# Mutating a minibinder against 2'-deoxynucleoside 5'-phosphate N-hydrolase 1

The target, a bacterial 2'-deoxynucleoside 5'-phosphate N-hydrolase 1: MKTRWFVSHSSHSEDTTPIFFHALQKFDEENKRLEIVWPPHEPIELAARKIELEHCQLVIAEVSMASTGSGIDLGLAYAAKIPVIAFHQGTGVISPIVPSIATSIHVYLTEEHILKVLATLA

The starting binder, 70 residues long: DRELMERVPEESARVQQVARGDQEARLEILQGAIRVNSLYRRYPDDPELYRAEAREFFELARRIREEAAQ

Structure prediction before any mutation:
Amino acid sequence: MKTRWFVSHSSHSEDTTPIFFHALQKFDEENKRLEIVWPPHEPIELAARKIELEHCQLVIAEVSMASTGSGIDLGLAYAAKIPVIAFHQGTGVISPIVPSIATSIHVYLTEEHILKVLATLA
Amino acid sequence: DRELMERVPEESARVQQVARGDQEARLEILQGAIRVNSLYRRYPDDPELYRAEAREFFELARRIREEAAQ
Repeated sequence: MKTRWFVSHSSHSEDTTPIFFHALQKFDEENKRLEIVWPPHEPIELAARKIELEHCQLVIAEVSMASTGSGIDLGLAYAAKIPVIAFHQGTGVISPIVPSIATSIHVYLTEEHILKVLATLA
Repeated sequence: DRELMERVPEESARVQQVARGDQEARLEILQGAIRVNSLYRRYPDDPELYRAEAREFFELARRIREEAAQ
């Protein structure tokens, strides 16, 4: 049975924090015991998203930009008691809700730092 | 300074763990790490600037650790 990680991010995150996505894709390719769950491009139904998240053991959250969708993911994880590991690119601000929910928050500069953190979680 | 820019986020993560019951301290240390990283990204040719901020960050980290140990 594979370990499943749910990835939460804002809709603009792919353009503004590409090294986070590259690191996760690389880690997924290198870890056969892991399945990374990427939420649908268009979140259509909250109930389906909640069910998908509830089948994961961990939420990996890119929190450099706040969004309603990613904030709902954090709330769902909190309610389901699924640990949240957050990543922040080290520019701008961080929402105060993140430290109240996340088990740990990692400020990153490089892809290598992200990969190091991911390795400690697997 | 590559080594410095790796040490700051590593220390931030450790301090967050030590201060698990103190959300204000966790937010403070995160904001400090973000400030150091922001200065490095914005002004990489002015090492005195981000190094000074890093020293303040490590002082804050030390104070939080000492407070949590009491």

The site centres on a target strand running from Ser104 to Val107. Around it lie a loop from Gln89 to Ile94, a short helical stretch carrying Pro96, Pro99 and Ser100, and a loop through Leu109 that leads to a helix bearing His113. The binder lays two helices across this surface, with Met5, Pro9 and Gln16 on the first and a row of residues from Gln23 to Arg41 on the second.

All structures and binding effects here come from computation, not experiment. Each round makes one mutation in the reference, meaning the best design so far.

## Round 1: tyrosine 40 to lysine

In this model, tyrosine 40 to lysine appears to leave the binder far worse at binding the target. Tyr40, on the second helix, rests against the target's Leu109. Lysine finds no stable partner, and the binder's Pro9 also loses contact with target Val107. A flexible, charged chain is probably a poor substitute for a broad ring covering a leucine. The starting design remains the reference.

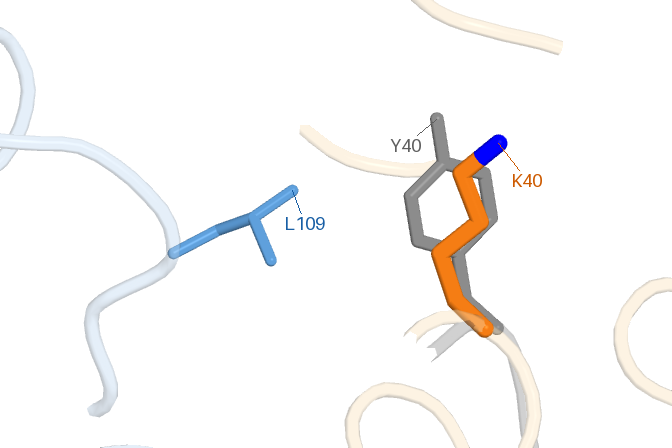
Tyrosine 40 to lysine beside target Leu109, with the old side chain in gray, the new one in orange and the target in blue. Throughout, dashed lines are the polar contacts of just the one model drawn; some don't hold up in repeat predictions, and the text doesn't count them.

## Round 2: glutamine 23 to arginine

In simulations of the complex, the glutamine 23 to arginine variant is predicted to bind less favorably than the reference. Gln23, early in the second helix, lies against the target's Ser100 and hydrogen bonds to its backbone. Arginine still touches and bonds to that serine, but no longer through the backbone. The exchanged bond may be worth less, or the longer chain may cost more to hold still. Gln23 stays.

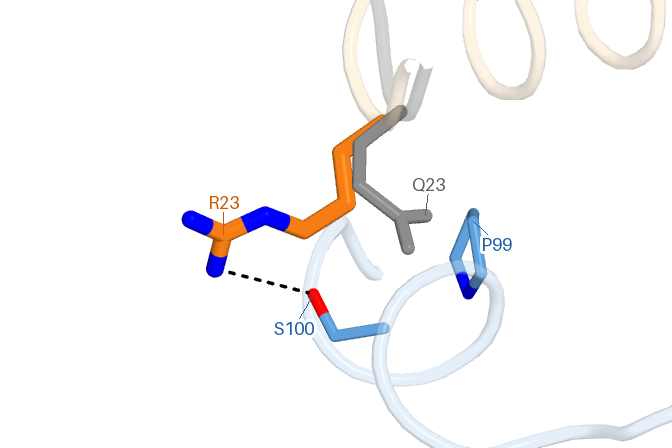
Glutamine 23 to arginine, with target Pro99 and Ser100.

## Round 3: arginine 26 to serine

Arginine 26 to serine is expected to weaken binding greatly. From the second helix, Arg26 hydrogen bonds to the target backbone at Pro99, Ala102 and Thr103, a job that suits a guanidinium group with several donors. With serine, the model cannot place the binder confidently. Serine is presumably too short to reach those carbonyls, and the mutation is dropped.

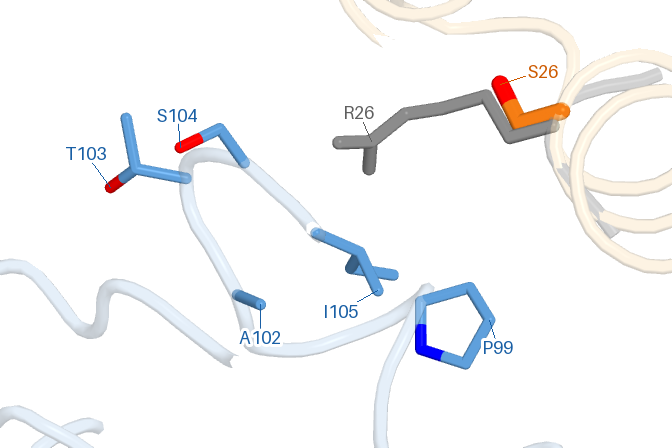
Arginine 26 to serine, with target Pro99 and Ala102 through Ile105.

## Round 4: glutamine 16 to glutamate

Predicted binding for glutamine 16 to glutamate is likely worse than that of the reference. Gln16, on the first helix, both leans on the target's Ile105 and hydrogen bonds to its backbone. Glutamate keeps a backbone bond but loses the packing.

Elsewhere, binder Arg26 gains contact with target Pro99 but loses its bond to Thr103, and binder Pro9 and Asn37 both come off target Val107. A charge beside this nonpolar part of the strand may unsettle the fit. The reference is unchanged.

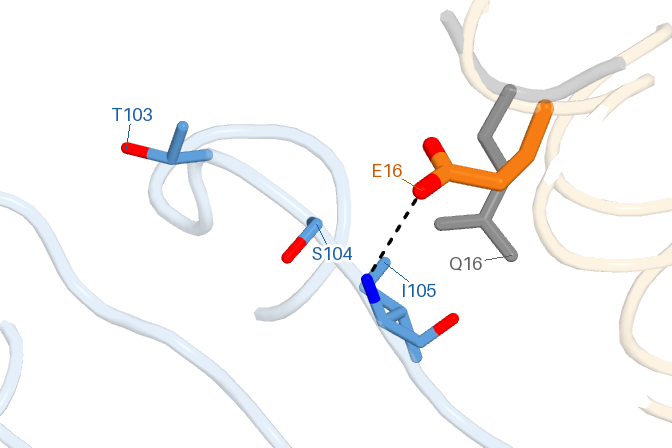
Glutamine 16 to glutamate, with target Thr103, Ser104 and Ile105.

## Round 5: isoleucine 34 to leucine

As modelled, isoleucine 34 to leucine leaves the binder much worse at binding the target. Ile34, midway along the second helix, nestles among the target's His88, Gly90, Thr91 and Ile94. The leucine variant has no reliable docked arrangement to inspect. Since the two side chains match in size and are both nonpolar, the position of the branch probably matters here. Ile34 is retained.

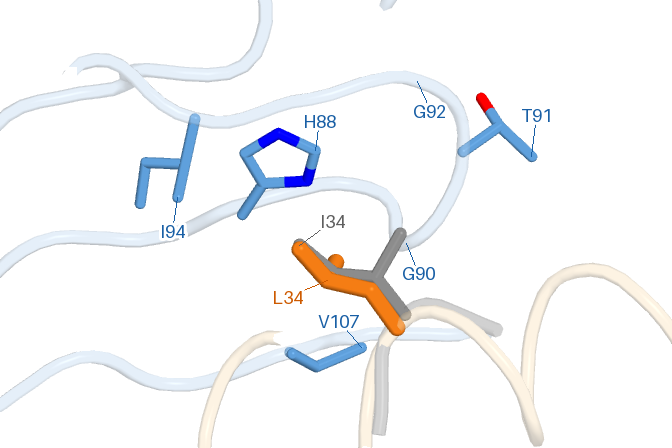
Isoleucine 34 to leucine, with target His88, Gly90, Thr91 and Ile94.

## Round 6: glutamate 6 to leucine

In simulations, the glutamate 6 to leucine variant is computed to bind about as favorably as the reference. Glu6, near the start of the first helix, sits close to the like-charged Glu112 of the target. Leucine removes that pairing but only grazes target His113. Any repulsion relieved seems to be small, and the mutation is not carried forward.

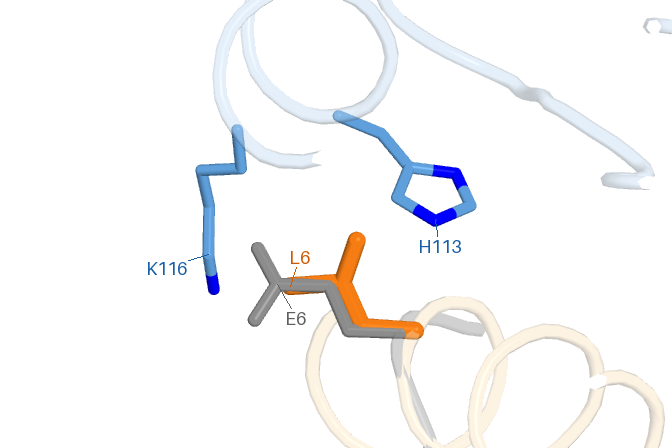
Glutamate 6 to leucine, with target His113 and Lys116.

## Round 7: arginine 26 to lysine

The prediction is that arginine 26 to lysine leaves binding essentially unchanged. Lysine keeps the backbone bond to the target's Pro99 and lies against that residue, while giving up the bonds to Ala102 and Thr103. Binder Asn37 also gains a bond to the backbone of target Tyr108. Set beside serine, this suggests that a long, positive donor can do the job without arginine's full network. The reference keeps Arg26.

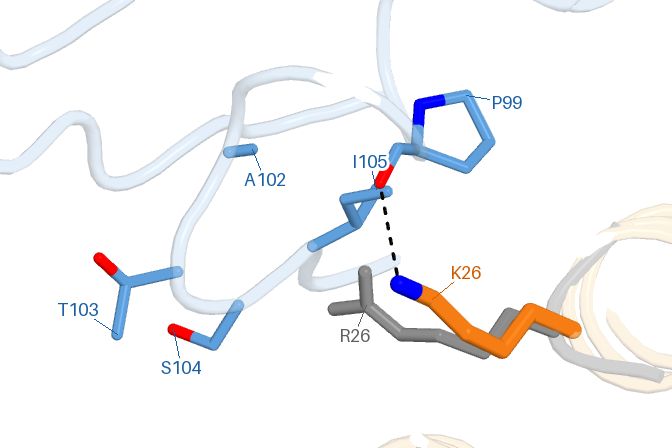
Arginine 26 to lysine, with target Pro99 and Ala102 through Ile105.

## Round 8: isoleucine 34 to histidine

Computed binding for isoleucine 34 to histidine is likely far worse than that of the reference. As with leucine, the model settles on no trustworthy complex. A flat, polar ring plausibly cannot reproduce isoleucine's fit between the target's His88 and Ile94. Both substitutions point to a shape-sensitive spot, and isoleucine stays.

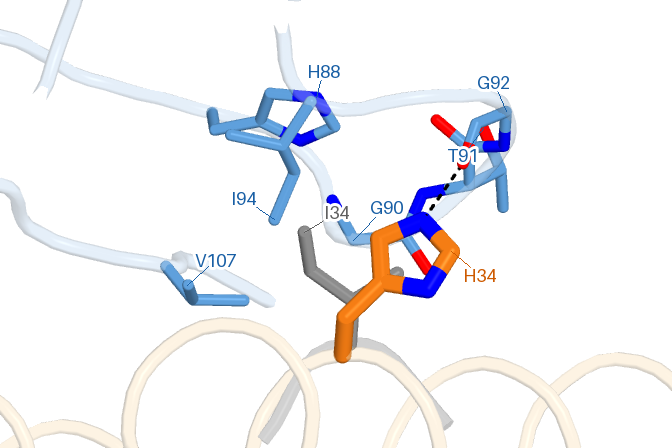
Isoleucine 34 to histidine, with target His88, Gly90, Thr91 and Ile94.

## Round 9: leucine 30 to phenylalanine

In this model, leucine 30 to phenylalanine appears to make binding much poorer. Leu30 sits between Arg26 and Ile34 on the same face of the binder's second helix, touching the target's Pro99 and Ile105. With phenylalanine, the binder's placement becomes uncertain. The ring may be too bulky for this central space, propping the helix off the surface. Leu30 is kept.

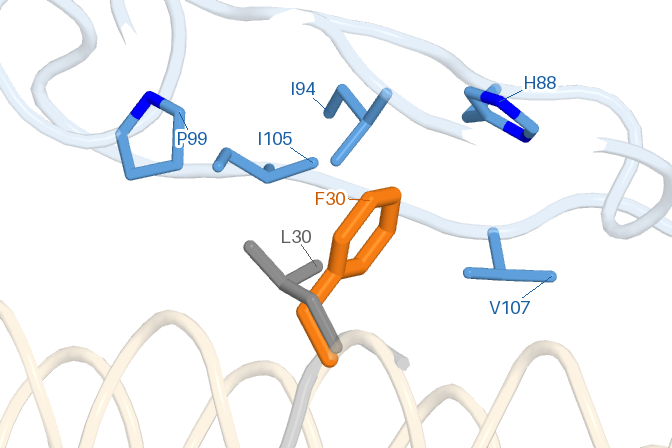
Leucine 30 to phenylalanine, with target His88, Ile94, Pro99, Ile105 and Val107.

## Round 10: arginine 26 to glutamine

The arginine 26 to glutamine variant is predicted to bind less favorably than the reference. Glutamine merely brushes the target's Pro99 and makes none of arginine's backbone bonds. Binder Asn37 gains a backbone bond to target Tyr108, while binder Pro9 loses target Val107.

Lysine holds level at this position, glutamine falls behind and serine falls far behind, which suggests that both reach and positive charge count. Arg26 remains.

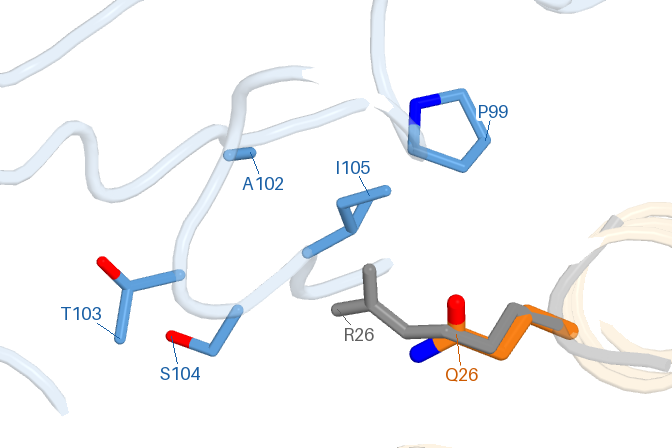
Arginine 26 to glutamine, with target Pro99 and Ala102 through Ile105.

## Round 11: tyrosine 40 to arginine

I expect from the model that tyrosine 40 to arginine sharply weakens binding. Arginine makes only glancing contact with the target's Leu109, and the neighboring binder Arg41 loses its own hold on that leucine. Binder Asn37 picks up contact with Leu109 and a backbone bond to target Gln89, apparently without compensating. Both cationic replacements leave Leu109 without its aromatic partner, so Tyr40 stays.

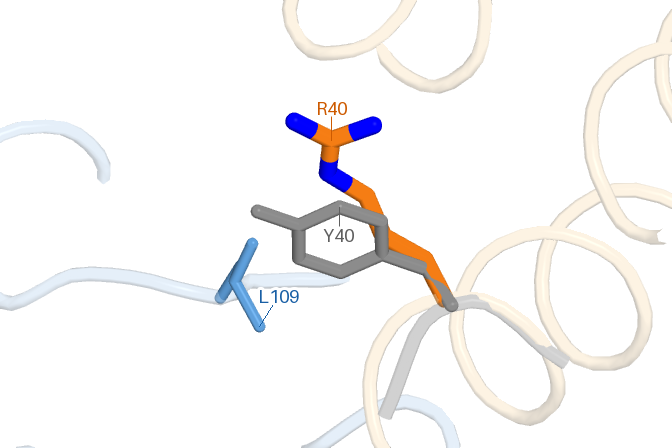
Tyrosine 40 to arginine, with target Leu109.

## Round 12: glutamine 16 to leucine

For glutamine 16 to leucine, modelled binding is likely worse than that of the reference. Leucine keeps the packing against the target's Ile105 but cannot form the backbone bond. Binder Ile34 gains target Val107, yet binder Pro9 and Asn37 lose it, and binder Arg26 loses its bond to target Thr103. Glutamate causes those same distant losses, so both may shift how the helices sit. The mutation is dropped.

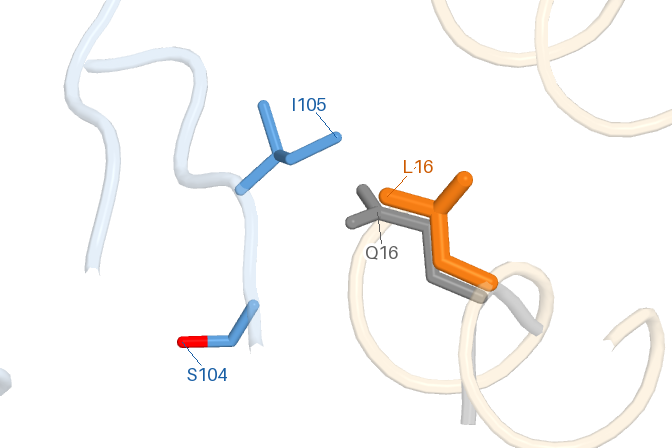
Glutamine 16 to leucine, with target Ser104 and Ile105.

## Round 13: asparagine 37 to alanine

In this model, asparagine 37 to alanine appears to leave the binder better at binding the target. Asn37, on the second helix, touches the target's Gly90 and Val107. Alanine keeps only Gly90, and binder Ile34 loses contact with target Thr91, so the contacts do not explain the gain. Alanine favors helices and avoids burying an amide, and either could help. This variant becomes the reference.

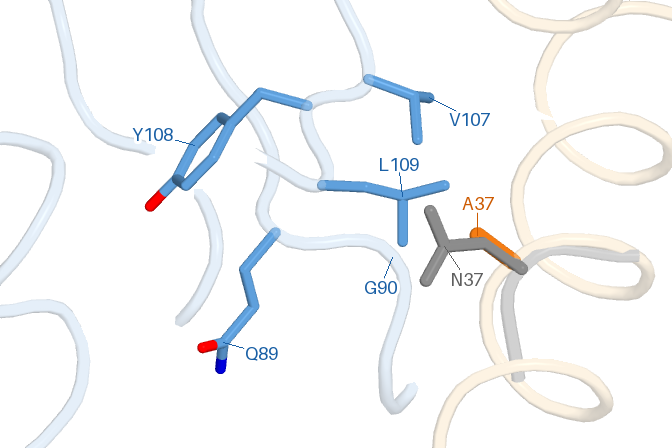
Asparagine 37 to alanine, with target Gln89, Gly90 and Val107 through Leu109.

## Round 14: proline 9 to isoleucine

In simulations of the complex, the proline 9 to isoleucine variant is predicted to bind more favorably than the Ala37 reference. Pro9, in the first helix, touches the target's Val107 and His113. Isoleucine keeps both and reaches Leu109 too, while binder Glu6 now lies against target His113 and hydrogen bonds to it.

Fuller coverage of the nonpolar patch is a likely reason, and removing a proline may also steady the helix. Ile9 joins Ala37 in the reference.

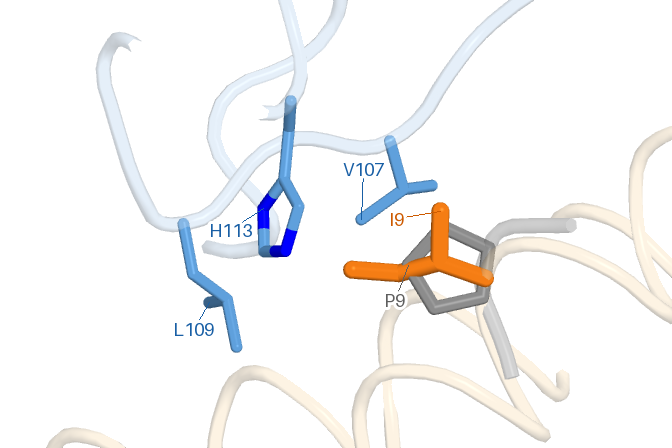
Proline 9 to isoleucine, with target Val107, Leu109 and His113.

## Round 15: alanine 13 to tyrosine

Alanine 13 to tyrosine is predicted to leave binding about the same. Ala13, on the first helix, scarcely reaches the target's His106, whereas tyrosine lies against both Ser104 and His106. The added contact brings no clear benefit, perhaps because covering polar residues costs as much in lost water as it returns. The reference keeps Ala13.

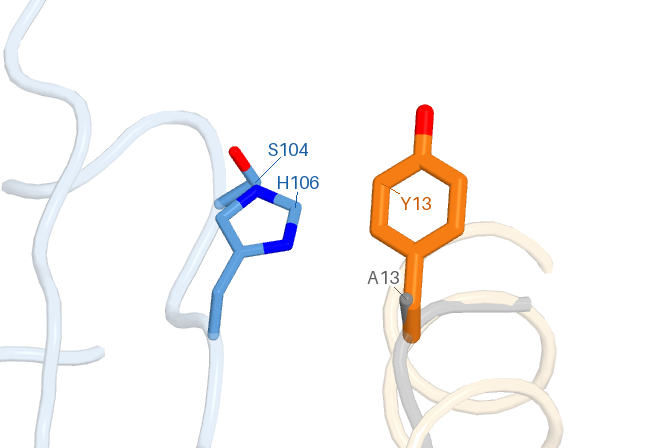
Alanine 13 to tyrosine, with target Ser104 and His106.

## Round 16: arginine 41 to tyrosine

Computed binding for arginine 41 to tyrosine is likely far worse than that of the reference. Arg41, late in the second helix, hydrogen bonds to the target backbone at Gln89 and Tyr108 and rests on Leu109. Tyrosine touches target Thr91 and Leu109 but makes neither bond, and binder Ile34 loses target Gly90. Packing seems unable to replace a polar bridge between two target loops. Arg41 stays.

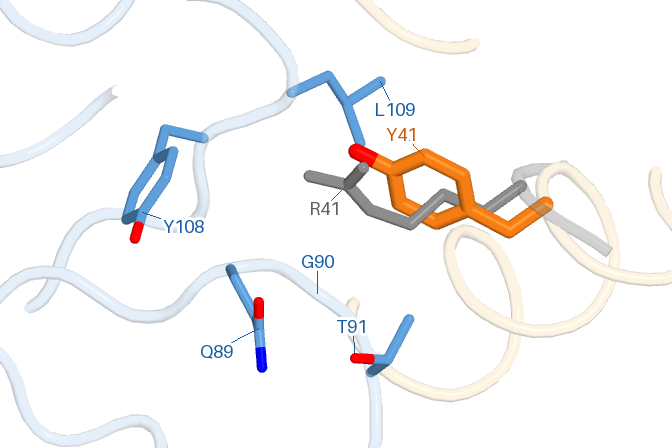
Arginine 41 to tyrosine, with target Gln89 through Thr91, Tyr108 and Leu109.

## Round 17: glutamine 16 to asparagine

As modelled, glutamine 16 to asparagine makes the binder better at binding the target. The shorter amide still touches the target's Ile105 but gives up the backbone bond. Meanwhile binder Arg20 gains contact with target Thr103, and binder Arg26 with target Pro99.

The Ile105 bond therefore cannot be decisive, since glutamate keeps it and fares worse. A smaller, neutral side chain may let its neighbors settle closer, although glutamate and leucine are tested on an earlier reference. Asn16 is carried forward.

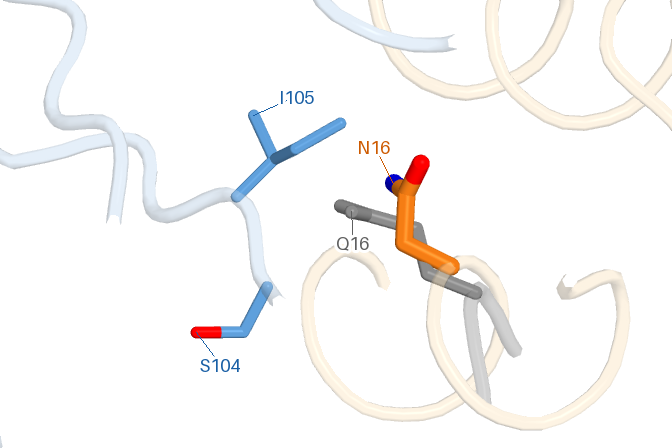
Glutamine 16 to asparagine, with target Ser104 and Ile105.

## The final design

The best design combines asparagine 37 to alanine, proline 9 to isoleucine and glutamine 16 to asparagine. It is predicted to bind far better than the starting design, with a confidently modelled interface.

Its sequence: DRELMERVIEESARVNQVARGDQEARLEILQGAIRVASLYRRYPDDPELYRAEAREFFELARRIREEAAQ

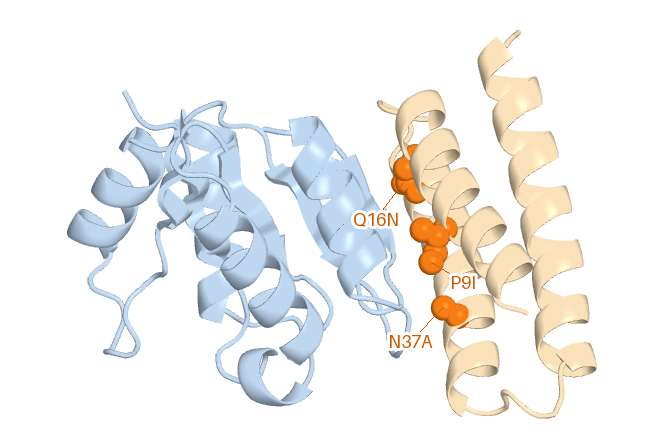
The final complex, with the target in pale blue, the binder in pale orange and the side chains that differ from the start as orange spheres.

## What this target wants from a binder

The predictions favor a closely fitted nonpolar core on the binder's second helix, flanked by long, positive side chains that bond to the target backbone. Leu30 and Ile34 form the core. Position 26 takes arginine or lysine, and position 41 favors arginine. The target's Val107 and Leu109 patch is best covered by binder Ile9, with Tyr40 also on Leu109. Smaller residues are preferred at two binder positions: alanine at 37, facing target Gly90, and asparagine at 16, facing target Ile105.

The predictions argue against an aromatic ring at binder position 30, a reshaped side chain at 34, lysine or arginine at 40, and losing the backbone bonds at 26 or 41. They also disfavor arginine at 23 and glutamate or leucine at 16. Leucine at 6 and tyrosine at 13 make little computed difference, so removing a like charge or adding contact area does not by itself promise a gain.